The target is a glutaredoxin family protein from Planctomycetota.

Target sequence: MLGFGRSAGRQVEVFSREGCHLCEEVLATLARYRRRHRLEITVHDINSNPVWLENYHDKIPVVRIDGRDRFFGQVDEVLLRRVLDPGS

Starting nanobody, numbered sequentially along the chain: QVQLVESGGGSVQAGGSLRLSCAASGSIFSVYNMGWFRQAPGKEREGVAALHTRSGIKYYANSVKGRFTVSLDNAKNTVYLQMNSLKPEDTALYYCAAWSTNSFSLNPRRDEAYWGQGTQVTVSA

Folding the sequences together gives this model.
Amino acid sequence: MLGFGRSAGRQVEVFSREGCHLCEEVLATLARYRRRHRLEITVHDINSNPVWLENYHDKIPVVRIDGRDRFFGQVDEVLLRRVLDPGS
Amino acid sequence: QVQLVESGGGSVQAGGSLRLSCAASGSIFSVYNMGWFRQAPGKEREGVAALHTRSGIKYYANSVKGRFTVSLDNAKNTVYLQMNSLKPEDTALYYCAAWSTNSFSLNPRRDEAYWGQGTQVTVSA
Repeated sequence: MLGFGRSAGRQVEVFSREGCHLCEEVLATLARYRRRHRLEITVHDINSNPVWLENYHDKIPVVRIDGRDRFFGQVDEVLLRRVLDPGS
Repeated sequence: QVQLVESGGGSVQAGGSLRLSCAASGSIFSVYNMGWFRQAPGKEREGVAALHTRSGIKYYANSVKGRFTVSLDNAKNTVYLQMNSLKPEDTALYYCAAWSTNSFSLNPRRDEAYWGQGTQVTVSA
């Protein structure tokens, strides 16, 4: 059963690989916003897809929000909050 | 110390759906990940889908993205695998797993894990 109510949650995808400490930090940061902003967070291992490996190997973690790549390497929480809640 | 009880396996025709359940009990406070693995005859066991129990972060194998959904009912300590648009190549013995390593990876060879007995999923053309 997926979510109920007005709107589906925000789709967040994190491009990562095993052993990436910066990726783990970004995931921990995103997890803190999950409930308030109804984030649906999915992790992609770039080693599992040759296109992702080619495009992202030197840029991970890459954070894609609602289909757009928004952050590379780290997440600035001020900017994150603006992306997730621009009208407040 | 962790017991896993699986249910929901069976036979369906291609295009069909199944929902697997895995209830966890015992020393579950040390479990950080729960998920599903599968093994077809003659193939290595592969990760299918998992989630991190504290954060809700989900992982999927590329072959099942868009078709399978993993979810957790915290009140029942039960993880589910909703399998839609099933294909003959999804035929396999499906295992529930639970593990304590705080890892964001579907690589079971790196983790200590508790395993269920497995439930057969058979998808006919």

None of these binders was made or assayed; all structures and binding effects are predictions.

## Step 1: p.Ser55His

Checked in silico, p.Ser55His in the binder's CDR2 looked like a downgrade from the starting design, which was the first reference. Neither had a reliable placement on the target, so no contact could explain the effect of the bulkier ring.

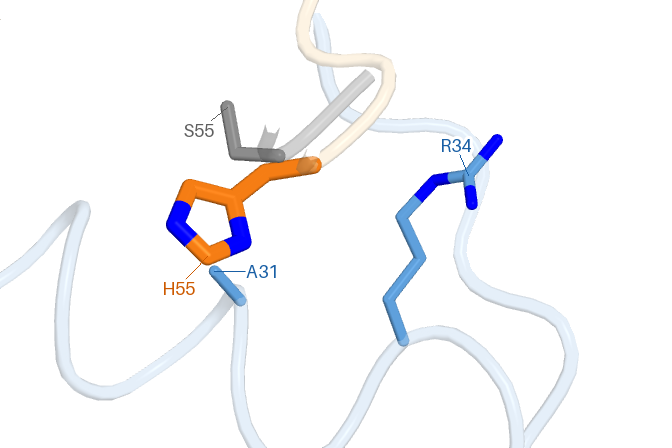
Close-up of p.Ser55His with target Ala31 and Arg34 (old side chain gray, new one orange, target residues blue). In every panel, a dashed line is a polar contact in that particular model; only those that persist from model to model count as bonds in the text.

## Step 2: p.Tyr59Glu

With p.Tyr59Glu, the binder was predicted to hold the target more loosely. An aromatic CDR2 side chain became an acid, and the binding mode stayed unresolved.

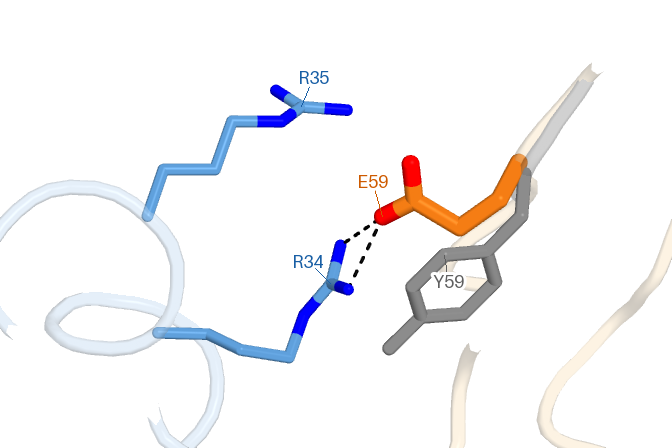
p.Tyr59Glu with target Arg34 and Arg35, the old binder overlaid on the new pose.

## Step 3: p.Lys58Tyr

The bottom line on p.Lys58Tyr was poorer predicted binding. It removed a positive charge from CDR2, but the complex was too uncertain to show whether that mattered.

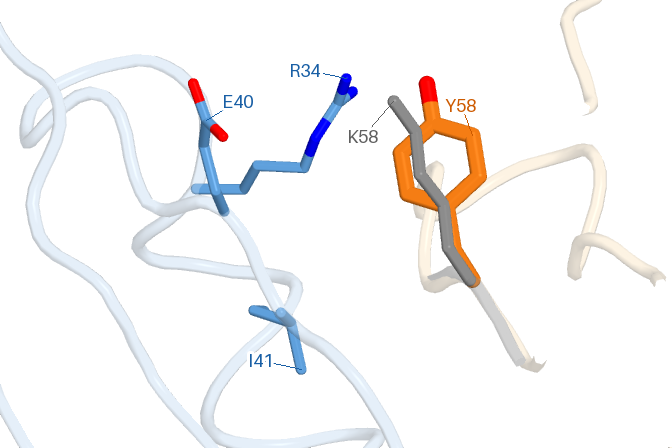
p.Lys58Tyr with target Arg34, Glu40 and Ile41.

## Step 4: p.Phe104Arg

Computed against the reference, p.Phe104Arg came out negative for binding. A cation replaced a hydrophobic ring in CDR3, again without a dependable pose.

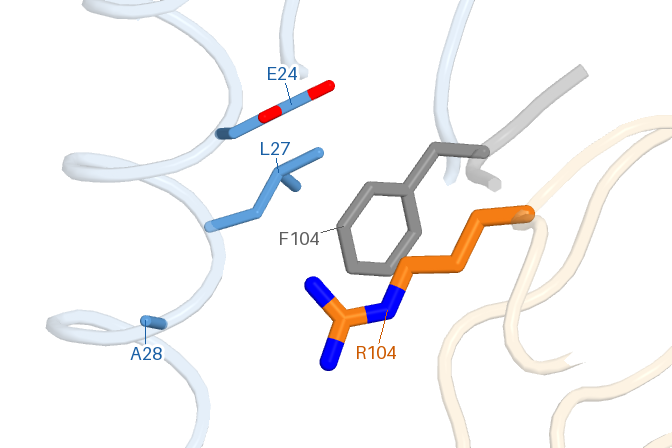
p.Phe104Arg with target Glu24, Leu27 and Ala28.

## Step 5: p.Lys58Ile

The p.Lys58Ile variant, modelled with the target, seemed a weaker binder. Its contacts were unresolved, but Ile and Tyr both trailing Lys suggested a role for the charge.

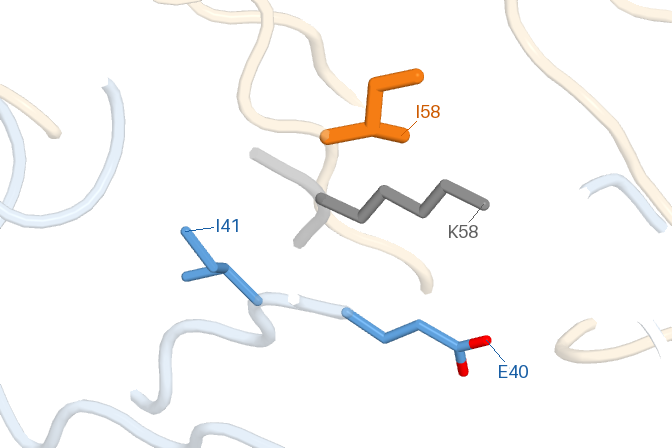
p.Lys58Ile with target Glu40 and Ile41.

## Step 6: p.Ile57Trp/p.Ser105Lys

In silico, p.Ile57Trp/p.Ser105Lys looked like a downgrade. It added bulk to CDR2 and charge to CDR3; the two effects could not be separated, and no clear interface emerged.

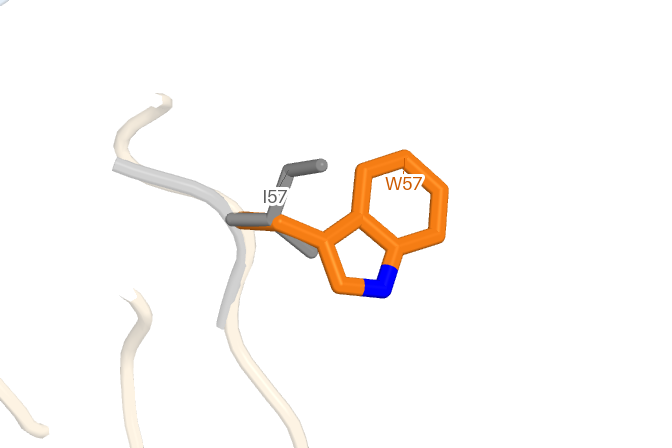
p.Ile57Trp, the old binder overlaid on the new pose, with no target residue near enough to draw.

## Step 7: p.Gly56Asp

With p.Gly56Asp, predicted binding was much like that of the reference, which was kept. Giving this flexible CDR2 position an acidic side chain left the placement uncertain.

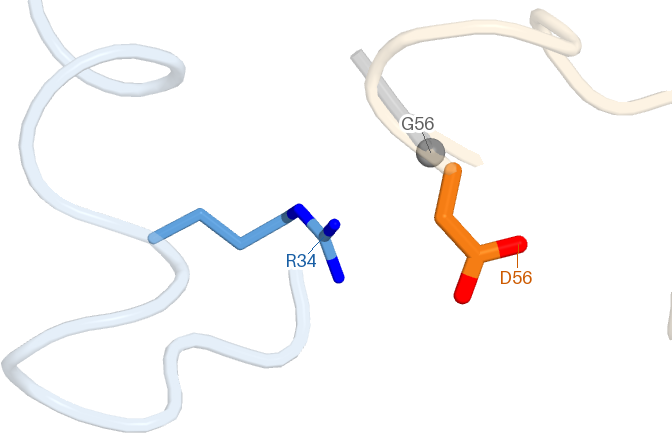
p.Gly56Asp with target Arg34.

## Step 8: p.Ile57Leu/p.Phe104Met

For p.Ile57Leu/p.Phe104Met, the prediction came down to poorer binding. Both positions stayed hydrophobic while changing shape, but with no trustworthy pose and no separate tests, neither could be blamed.

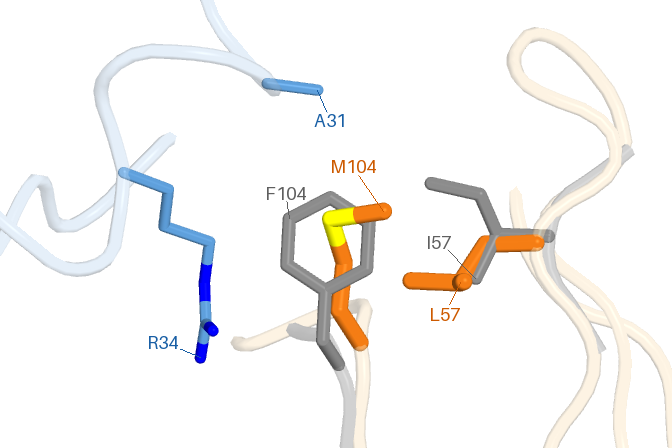
p.Ile57Leu/p.Phe104Met with target Ala31 and Arg34, the old binder overlaid on the new pose.

## Step 9: p.Ser55Trp/p.Tyr59Phe

Computed against the reference, p.Ser55Trp/p.Tyr59Phe was roughly flat for binding. A more hydrophobic CDR2 did not settle the pose, and the starting design remained the reference.

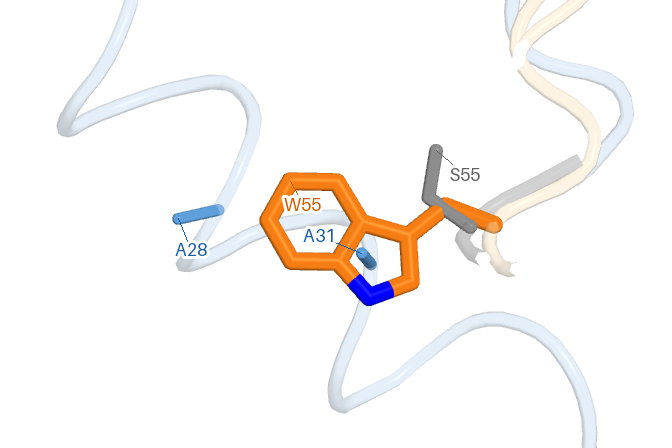
p.Ser55Trp with target Ala28 and Ala31.

## Step 10: p.Asn107Arg

Modelled in complex, the p.Asn107Arg variant seemed a far stronger binder and became the reference. The nanobody now had a defined placement, with Arg107 of CDR3 just brushing target Glu18, in a loop, and Asp45, in a strand. A long cation suits such an acidic patch and may have helped orient the binder, although these light contacts alone did not account for so large a gain.

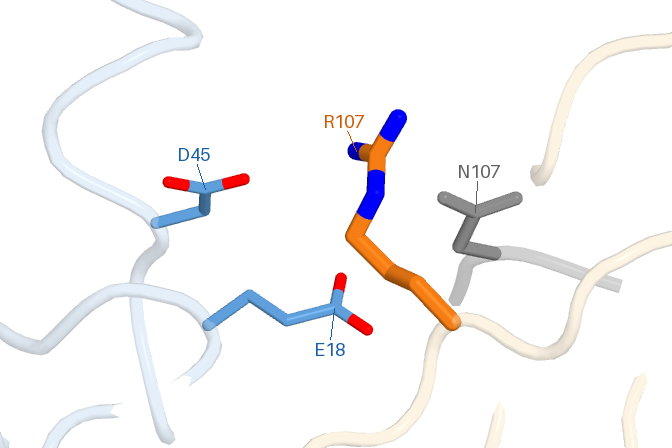
p.Asn107Arg with target Glu18 and Asp45.

## Step 11: p.Ser55Thr/p.Gly56Lys

Checked in silico, p.Ser55Thr/p.Gly56Lys looked like an upgrade, and both substitutions were carried forward. Binder Thr55 kept the backbone hydrogen bond that Ser had made to target Arg34 and added packing against Ala31 on the same helix, plausibly through its extra methyl group. Gly56 had only grazed target Arg34 and Ile41, whereas Lys56 lay against Arg34, at the price of bringing two positive charges together. Binder Asn62 lost its contact with target Trp52. The added packing probably outweighed these costs, but neither substitution could be credited alone.

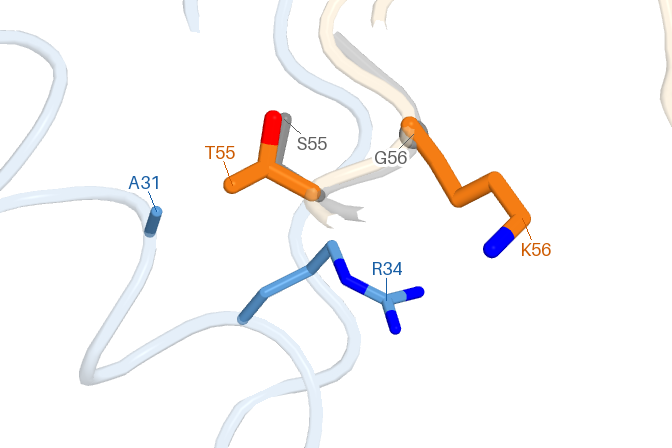
p.Ser55Thr/p.Gly56Lys with target Ala31 and Arg34.

## Step 12: p.His52Arg

With p.His52Arg, the binder was predicted to hold the target far more loosely. His52 in CDR2 had no lasting target contact, while Arg formed a salt bridge with target Glu24. However, binder Ser103 and Phe104 lost their hydrogen bonds to that glutamate, and Phe104 left target Ala28. Binder Tyr59, Tyr60 and Lys65 gained packing on target Val43, Thr42 and His44, respectively. The binder appeared to have shifted toward the strand at the expense of CDR3's hold on the helix.

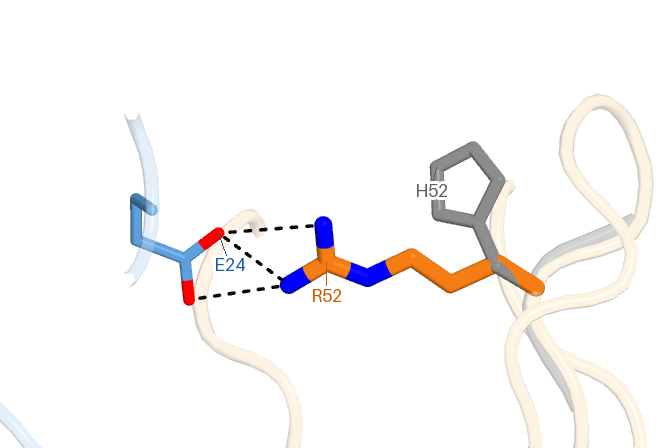
p.His52Arg with target Glu24.

## Step 13: p.His52Arg/p.Thr101Ser

The bottom line on p.His52Arg/p.Thr101Ser was much poorer predicted binding. Neither position touched the target consistently, before or after. The same strand contacts appeared as in step 12, while the bond from binder Ser103 to target Glu24 and the packing of Phe104 on target Ala28 were again lost. The smaller Ser101 in CDR3 gave no rescue. Since Arg52 fared badly with or without a salt bridge, its length or charge may have disturbed the neighbouring loop.

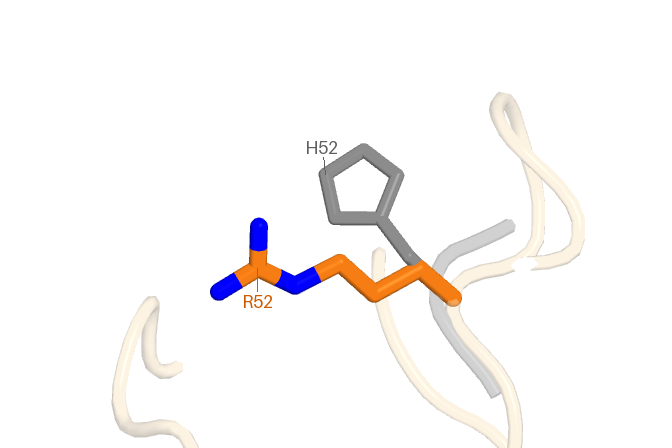
p.His52Arg, with no target residue near enough to draw.

## Step 14: p.Lys56Leu

Computed against the reference, p.Lys56Leu was positive for binding, and the variant became the new reference. Leu kept the packing on target Arg34 without placing a like charge beside it. Arginine has a hydrocarbon stem that a nonpolar side chain can rest on, so the gain probably came from preserving that contact while removing the repulsion.

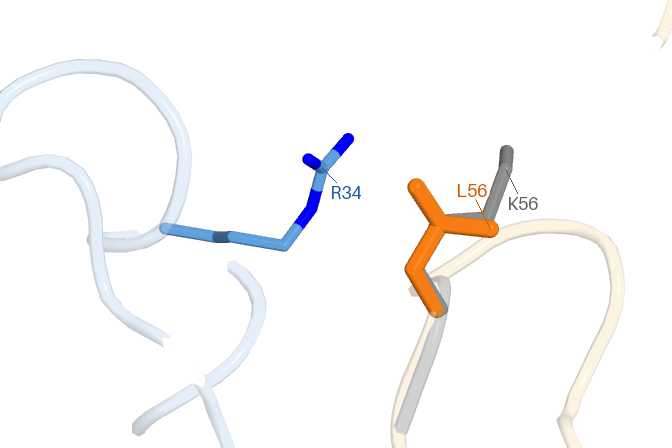
p.Lys56Leu with target Arg34.

## Step 15: p.Pro108Arg

The modelled p.Pro108Arg variant seemed a much weaker binder. Neither Pro nor Arg at this CDR3 position made a persistent target contact. Even so, binder Phe104 lost its backbone hydrogen bond to target Glu24 and its packing on Glu24 and Ala28, while Tyr60 picked up target Thr42. Proline restricts the backbone and may have held the loop in a shape that presented Phe104 to the helix.

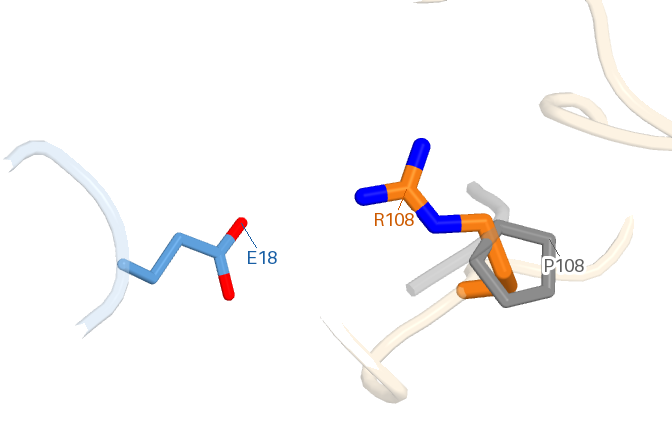
p.Pro108Arg with target Glu18.

## Step 16: p.Phe104Trp

In silico, p.Phe104Trp looked like a major downgrade. Phe had packed against target Glu24, Leu27 and Ala28 and made a backbone hydrogen bond to Glu24. Trp retained only the packing on Glu24 and Leu27, and binder Tyr59 and Tyr60 gained contacts with target Val43 and Thr42. The larger ring presumably could not sit on the helix in the same way.

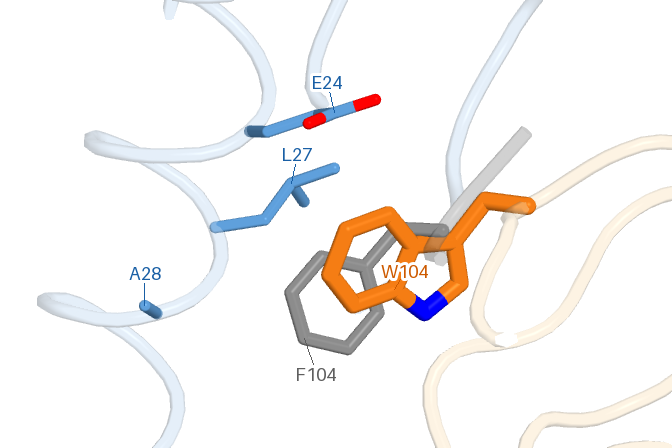
p.Phe104Trp with target Glu24, Leu27 and Ala28.

## Step 17: p.Arg54Glu

With p.Arg54Glu, predicted binding was far looser. Reversing this CDR2 charge might be expected to attract target Arg34, but Glu, like Arg before it, made only glancing contact there. Binder Phe104 lost its hydrogen bond to target Glu24 and its packing on Glu24 and Ala28, and Tyr60 again met target Thr42. The local contacts did not explain this more distant disruption.

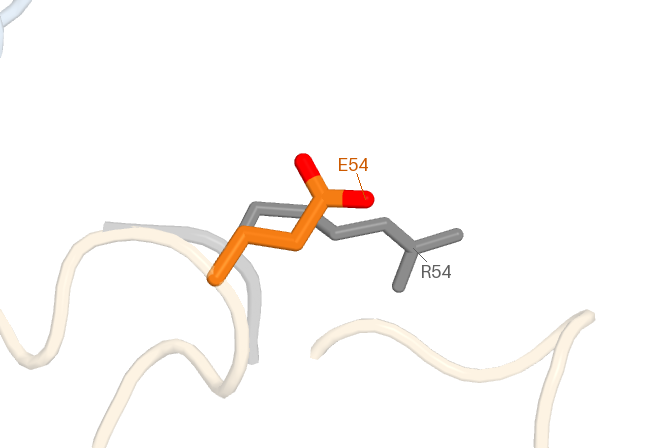
p.Arg54Glu, with no target residue near enough to draw.

## Step 18: p.Phe104Gly

For p.Phe104Gly, the prediction came down to much poorer binding. Gly made no stable target contact, losing both the ring's packing and the backbone hydrogen bond, while binder Tyr59 and Tyr60 again settled on target Val43 and Thr42. Together with the Trp result and the less interpretable Arg and Met variants, this suggested that the site favored the particular size and shape of Phe.

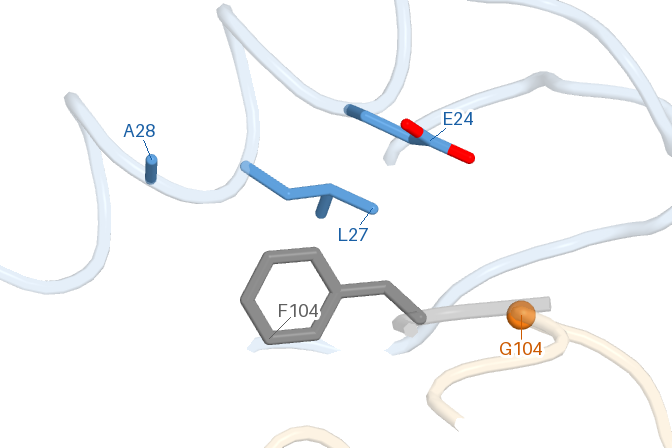
p.Phe104Gly with target Glu24, Leu27 and Ala28.

## The best design and what the target favors

The best design was the step 14 variant, p.Ser55Thr/p.Gly56Leu/p.Asn107Arg relative to the start. It had a confidently modelled interface and far better predicted binding than the starting nanobody.

Final sequence: QVQLVESGGGSVQAGGSLRLSCAASGSIFSVYNMGWFRQAPGKEREGVAALHTRTLIKYYANSVKGRFTVSLDNAKNTVYLQMNSLKPEDTALYYCAAWSTNSFSLRPRRDEAYWGQGTQVTVSA

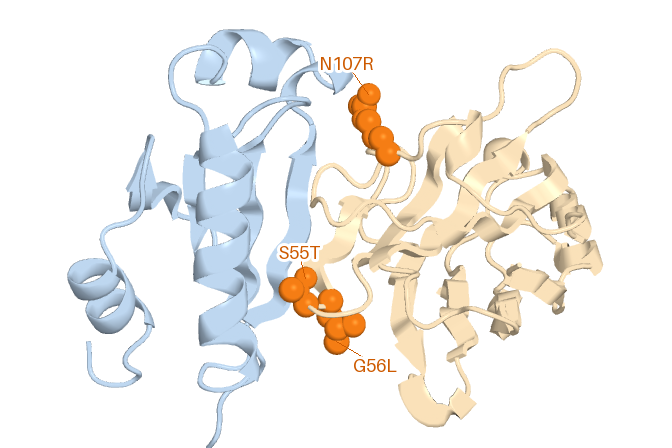
The whole final complex, with the target pale blue, the binder pale orange and the side chains that differ from the start as orange spheres.

Along the target's helix, the predictions favored closely fitting, uncharged side chains. Binder Phe104 covered target Glu24, Leu27 and Ala28, with a backbone hydrogen bond to Glu24. Thr55 packed on target Ala31 and bonded through the backbone to Arg34, against which the nonpolar Leu56 rested.

Along the strand, binder Lys58 made backbone-to-backbone hydrogen bonds with target Ile41 and Val43. Aliphatic side chains covered the hydrophobic surface, with binder Ile57 on target Leu27, Ile41 and Val43, and Leu106 on Val43.

The surrounding acids favored cations and hydrogen-bond donors. Binder Arg107, which brought the large gain, formed a salt bridge with target Asp45 in the final model, as did Lys58 with Glu40 and framework Lys65 with Glu13. Lys65 also packed on and hydrogen-bonded to target His44. Binder Ser105 bonded to target Glu18, and framework Asn62 again touched target Trp52.

The predictions argued against replacing binder Phe104 or Lys58, and preferred Leu to a positive charge beside target Arg34. They also favored keeping binder His52, Arg54 and Pro108, despite their having little or no direct contact. Extra packing from binder Tyr59 and Tyr60 on the strand was no sign of progress: whenever a substitution brought it, Phe104's position lost contact with target Ala28 and predicted binding fell sharply.